# Side-chain swaps in a nanobody against uroporphyrin-III C-methyltransferase

The target was a bacterial uroporphyrin-III C-methyltransferase.

Target sequence: MQIKIERIYTKPIDTDGYRILVDRLWPRGISKINAQLDQWCKEIGPSTELRKWFNHEVPKYPEFKQRYLTELNQNVTLPSFLQLVQEHLKTENVILLFGAKDEKHNQAVVLQEYIQSQS

Starting nanobody, numbered sequentially rather than by an antibody scheme: QVQLQESGGGLVQPGGSLRLSCAASGFTVDDYLMSWVRQAPGEGREWVSSIGPKGGRIWYADSVKGRFTIARDNVKNTLYLLMDSLKSDDTAVYYCAKVETRRGGSFEFYWGQGTQVTVSS

The two are predicted to dock like this:
């Protein structure tokens, strides 16, 4: 089974997998009922300081990725998140959801690459 | 009622070894993701190692990989952290944690009281 990435506002909603939101803050303009999440793993998201510094600026993405990976390596939630994702991948897809408009330069992309790099 | 009691900390010289224990009651350690987390004076909590439920994966923080070993004894319902090649930077209070997942929610952590490890020449 595979890891998919989808913006939380995308319609129609992709229900072919376990739906995990990886934003630290709840995205504007969508209710929890309408989001149809299986899990909100907000603690895995980048720190508020890192998110504000990045401010969706594409030229900062390489440094954002490095700093976010450093945060993840110290994050008490990381093993729980990896265990959750890896368990579901045995039987279904996992869909990492994010709010940002830039679909290629965000924390969900970093997480997807990180999970895929695990042996 | 979930209870976690850490023990086995102490004063040790650099290069020394310790084994920490976390006795659990109110739940079966083999059914949950269990973690060791440490906190040095004036610092936030830093993740150390985790072991997943029933034959699950083991994870280590980069700072302890190759030196620490997490283990579980299901007969005694006890989690262990075997620490070798200790350094002064390992000085901290070490906490055992049980982690639960709630459908649609965040992870919940249940903590013990901690045991002090001091590495000093």
């Amino acid at each position: 089974m595979q890891i998919k990435i989808e913006r939380i506002y995308t319609k129609p909603i992709d229900t072919d997998g376990y739906r995990i939101l990886v934003d630290r803050l709840w995205p504007r303009g969508i209710s929890k009922i309408n989001a149809q999440l299986d899990q909100w793993c907000k603690e895995i998201g980048p720190s508020t300081e890192l998110r504000k510094w990045f401010n969706h600026e594409v030229p900062k993405y390489p440094e954002f990725k490095q700093r976010y990976l450093t945060e993840l390596n110290q994050n008490v939630t990381l093993p729980s998140f990896l265990q959750l994702v890896q368990e579901h991948l045995k039987t279904e897809n996992v869909i990492l959801l994010f709010g940002a408009k830039d679909e290629k330069h965000n924390q969900a992309v970093v997480l997807q690459e990180y999970i895929q790099s695990q042996s | 009622q979930v209870q976690l009691q850490e023990s086995g900390g102490g004063l040790v010289q650099p290069g020394g070894s310790l084994r920490l224990s976390c006795a659990a009651s109110g739940f079966t350690v083999d059914d949950y993701l269990m973690s060791w987390v440490r906190q040095a004076p004036g610092e936030g909590r830093e993740w150390v190692s985790s072991i997943g439920p029933k034959g699950g994966r083991i994870w280590y923080a980069d700072s302890v990989k190759g030196r620490f070993t997490i283990a579980r004894d299901n007969v005694k319902n006890t989690l262990y952290l075997l620490m070798d090649s200790l350094k002064s930077d390992d000085t901290a209070v070490y906490y055992c944690a049980k982690v639960e997942t709630r459908r649609g929610g965040s992870f919940e952590f249940y903590w013990g009281q901690g045991t002090q490890v001091t590495v000093s020449s």

Nothing was measured in a laboratory, and every structure and outcome here was a computational prediction.

## R102->G

The R102->G candidate, set against the starting design, was a weaker predicted binder. In the binder's CDR3 loop, R102 had made a backbone hydrogen bond to target Q39, whereas glycine kept no stable contact. Glycine's flexibility may have loosened the loop.

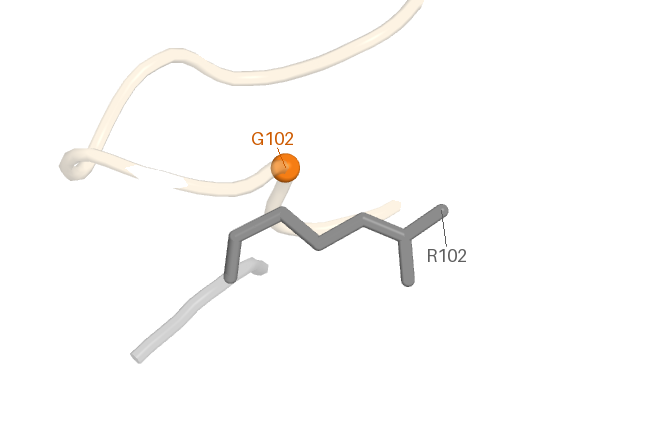
R102->G in close-up, with the old side chain gray and the new orange; target residues, blue when shown, are too distant to appear. Here and below, any dashes link polar atoms that lie close in one sampled model; some don't hold up in repeat predictions, and the text doesn't count them.

## R102->H

Introduced into the working design, still the starting sequence, R102->H produced no net change in predicted binding. Histidine preserved the backbone hydrogen bond to target Q39, so that bond did not require arginine. The swap was not kept.

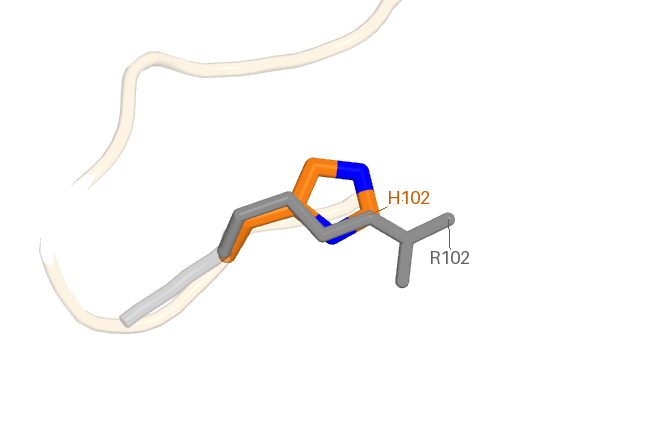
R102->H, with no target residue near enough to draw.

## F107->W

For this binder, F107->W hindered predicted binding. F107 in CDR3 had nestled among target C41, T77, S80, F81 and L84. Tryptophan kept all but L84. Elsewhere, binder W47 traded target V76 for L78, and binder W59 lost target P79, suggesting that the larger ring shifted the nanobody's seating.

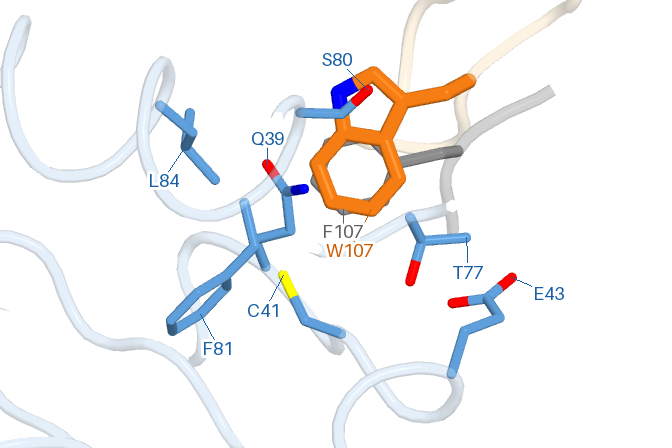
F107->W among target Q39, C41, E43, T77, S80, F81 and L84.

## R102->W

The binder with R102->W was predicted to underperform the working design by a wide margin. Arginine had supported the backbone bond to target Q39, but with tryptophan the complex could not be modelled reliably, leaving no contacts to explain the loss.

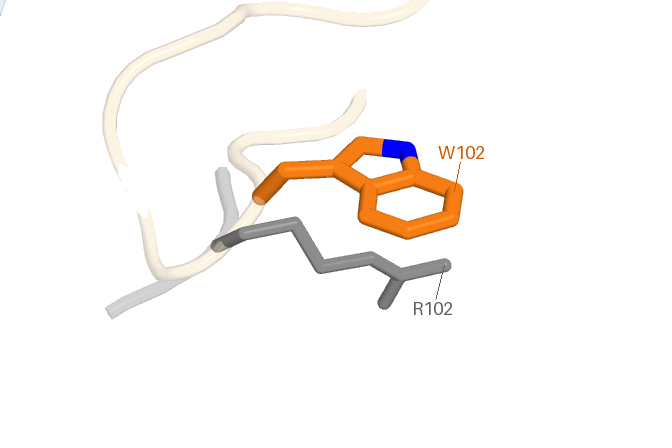
R102->W, with no target residue within drawing range.

## F107->M

The F107->M candidate, set against the working design, was a far weaker predicted binder. Its placement on the target was uncertain. A flexible methionine probably could not replace the flat, rigid ring that had lain against target C41, F81 and L84.

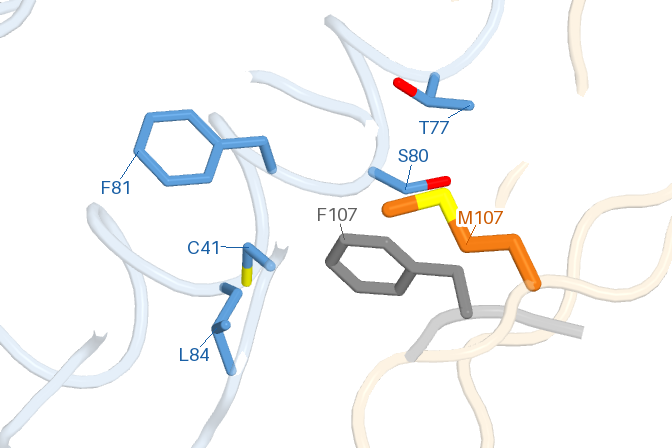
F107->M with target C41, T77, S80, F81 and L84.

## R102->K

Introduced into the working design, R102->K left computed binding about the same. Lysine retained the positive charge and the backbone bond to target Q39. A new contact between binder framework residue E46 and target Q74 brought no evident benefit, and arginine stayed.

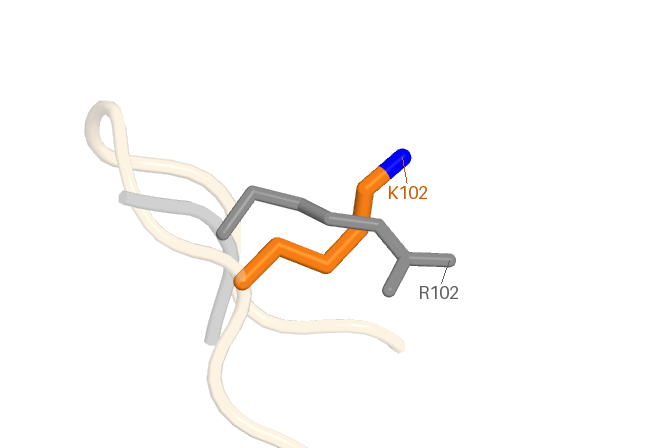
R102->K, with the target too distant to be drawn.

## S50->Y

For this binder, S50->Y severely hindered predicted binding. The small serine in CDR2 had rested against target P79, and the tyrosine candidate had no dependable binding geometry. There was probably too little room for an aromatic ring so close to the helix.

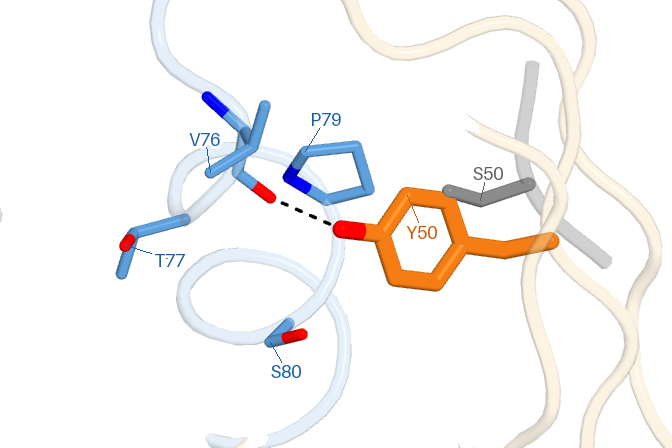
S50->Y beside target V76, T77, P79 and S80.

## V99->I

The binder with V99->I underperformed the working design in the prediction. V99 in CDR3 had only grazed target S80, while isoleucine, one carbon larger, grazed both V76 and S80. These marginal contacts did not explain the loss.

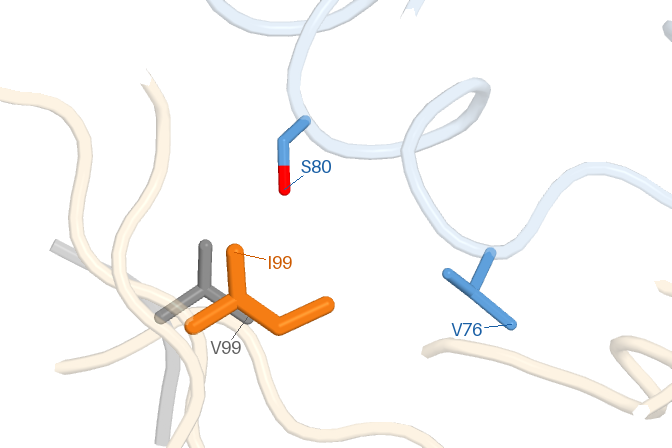
V99->I near target V76 and S80.

## R102->N

The R102->N candidate was predicted to bind more weakly than the working design. The backbone bond to target Q39 faded to a glancing contact, and binder P53 lost target Q83. Arginine, lysine and histidine had all held that bond, so a fairly long polar side chain able to carry positive charge may have supported the loop's shape better than glycine, asparagine or tryptophan.

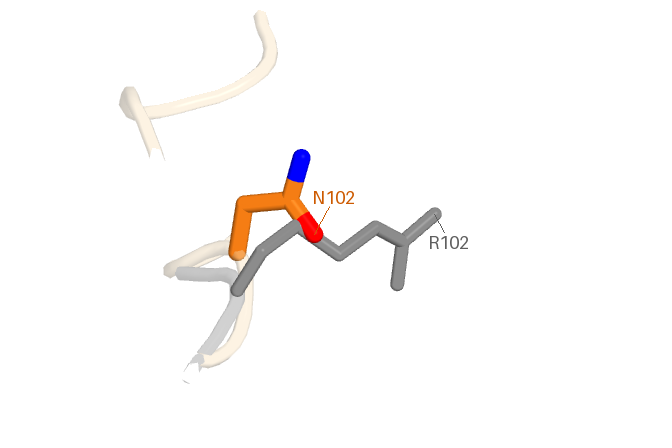
R102->N, with no target residue close enough to show.

## W59->V

Introduced into the working design, W59->V produced a loss in predicted binding. W59 in CDR2 had spanned target P79, L82 and Q83. The valine candidate could not be positioned with confidence, plausibly because a short, branched side chain could not cover that stretch of helix.

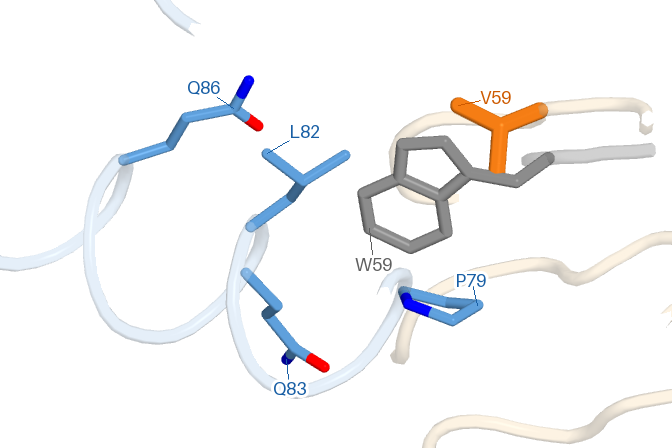
W59->V facing target P79, L82, Q83 and Q86.

## R103->P

For this binder, R103->P helped predicted binding. R103 in CDR3 had brushed target D38 and Q39, and proline brushed only Q39. Elsewhere, binder G104 gained a backbone hydrogen bond to target Q39 and binder E46 met target Q74, although binder P53 lost target Q83. With so little direct contact, proline may have acted through the loop's conformation. The swap entered the working design.

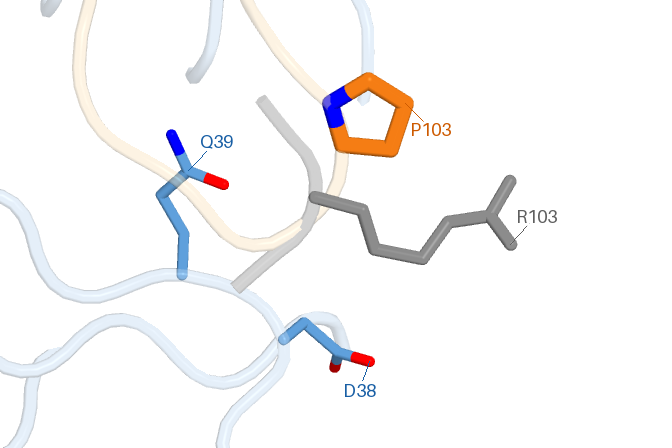
R103->P beside target D38 and Q39.

## G104->L

The binder with G104->L was predicted to outbind the working design. Leucine kept this CDR3 position's backbone bond to target Q39 and also lay against target L37 and D38. The gain probably came from covering loop surface that glycine, lacking a side chain, could not reach. L104 was carried forward with P103.

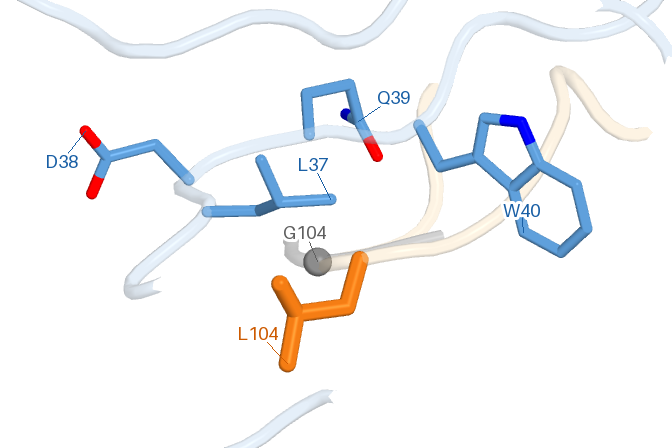
G104->L with target L37, D38, Q39 and W40.

## F109->S

The F109->S candidate, set against the working design, was a far weaker predicted binder. F109 in CDR3 had covered target V76, and with serine no trustworthy arrangement of the complex emerged. A small polar side chain presumably left that hydrophobic patch poorly shielded.

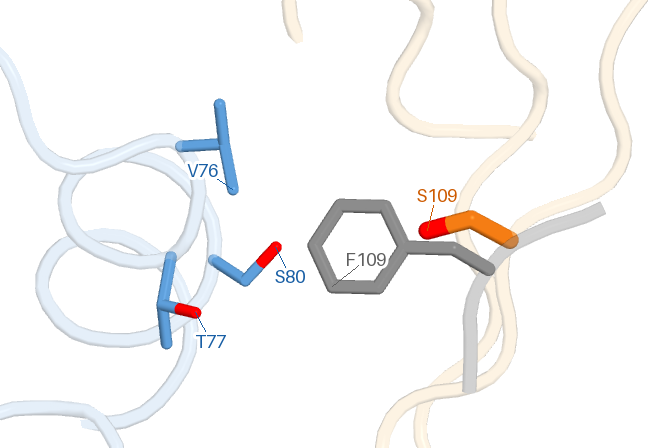
F109->S near target V76, T77 and S80.

## G56->D

Introduced into the working design, G56->D produced a gain in predicted binding. G56 in CDR2 had made no lasting contact, whereas aspartate hydrogen-bonded to target Q83. Its binder neighbour R57 gained a hydrogen bond to Q83 and a salt bridge with target E87.

These bonds apparently outweighed the like charges brought together, binder D56 near target E87 and binder R57 near target K90. D56 joined P103 and L104 in the working design.

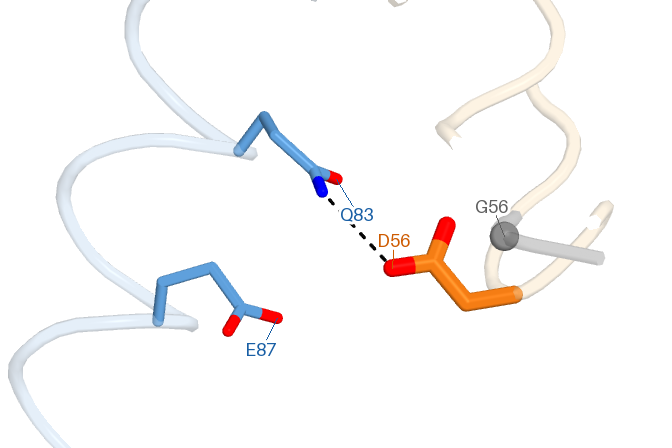
G56->D facing target Q83 and E87.

## F109->L

For this binder, F109->L greatly hindered predicted binding. Leucine still touched target V76, but binder D56 lost its bond to target Q83, and binder framework residue D62 lost its packing and backbone bond with target N73. Together with the serine result, this suggested that hydrophobicity alone was insufficient and that the ring helped orient the whole binder.

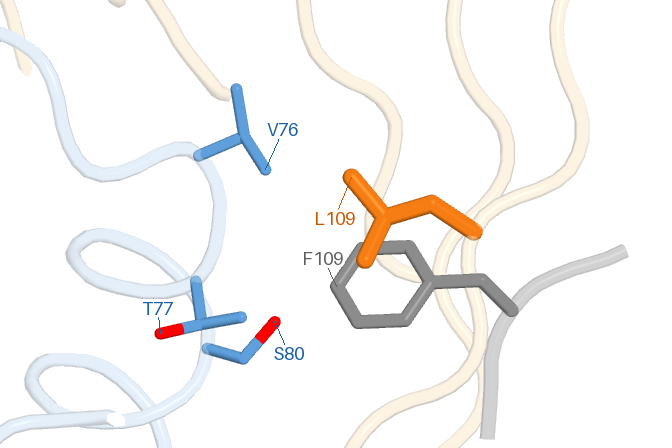
F109->L beside target V76, T77 and S80.

## F107->L

The binder with F107->L fell far short of the working design in predicted binding. Leucine retained target T77 and S80 but lost C41, F81 and L84, and binder S106 lost its hydrogen bond to target E43. The site appeared to prefer an aromatic ring of phenylalanine's size, since tryptophan had caused a loss and both nonaromatic replacements large ones.

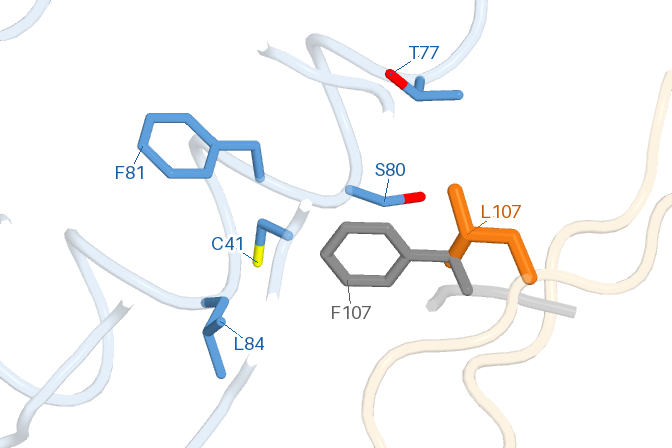
F107->L among target C41, T77, S80, F81 and L84.

## P103->N

The P103->N candidate, set against the working design, was an equivalent predicted binder. Asparagine, like proline, only skimmed target Q39. The earlier gain at this position may therefore have owed more to removing arginine than to proline's rigidity. P103 was retained.

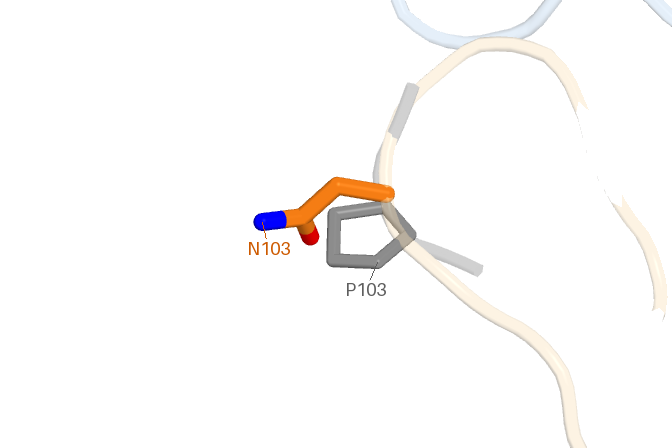
P103->N, with no target residue near enough to appear.

## D56->N

Introduced into the working design, D56->N produced a loss in predicted binding. The neutral amide removed the like-charge pairing with target E87 and hydrogen-bonded to it instead of Q83, while binder F107 lost target L84. Aspartate's bond to Q83, or its charge beside binder R57, may have mattered more than the repulsion. D56 stayed.

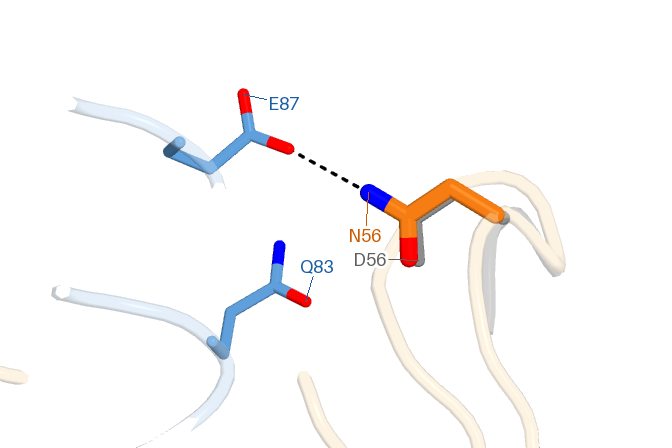
D56->N with target Q83 and E87.

## G56->D + R103->P + G104->L

The best design overall carried G56->D + R103->P + G104->L. It was predicted to bind far better than the starting nanobody, and its interface was modelled with confidence.

Final sequence: QVQLQESGGGLVQPGGSLRLSCAASGFTVDDYLMSWVRQAPGEGREWVSSIGPKGDRIWYADSVKGRFTIARDNVKNTLYLLMDSLKSDDTAVYYCAKVETRPLGSFEFYWGQGTQVTVSS

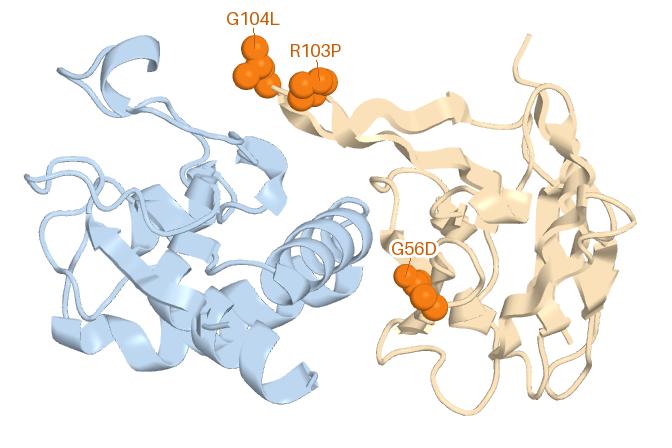
The whole final complex, target pale blue and binder pale orange, with the side chains of G56->D + R103->P + G104->L as orange spheres.

## What the predictions favored for this target

The predictions favored closely fitted hydrophobic side chains against the target surface from V76 to L84. The binder did best with phenylalanine at 107 against target C41, F81 and L84, phenylalanine at 109 over target V76, and tryptophan at 59 across target P79, L82 and Q83. A small serine at 50 suited the space beside target P79. Binder L33, V37 and W47 completed this face but were never varied.

Around that core, the predictions favored polar pairings, with binder D56 bonded to target Q83 and binder R57 reaching target Q83, Q86 and E87. Near target Q39, CDR3 fared best with arginine, lysine or histidine at 102, proline or asparagine at 103, and leucine at 104. The leucine's contacts were not among those of the final model, so its exact role remained uncertain.

The binder swaps to avoid, by these predictions, were nonaromatic residues at 107 or 109, a larger ring at 107, a short side chain at 59, a bulky one at 50, isoleucine at 99, asparagine at 56, and glycine, asparagine or tryptophan at 102.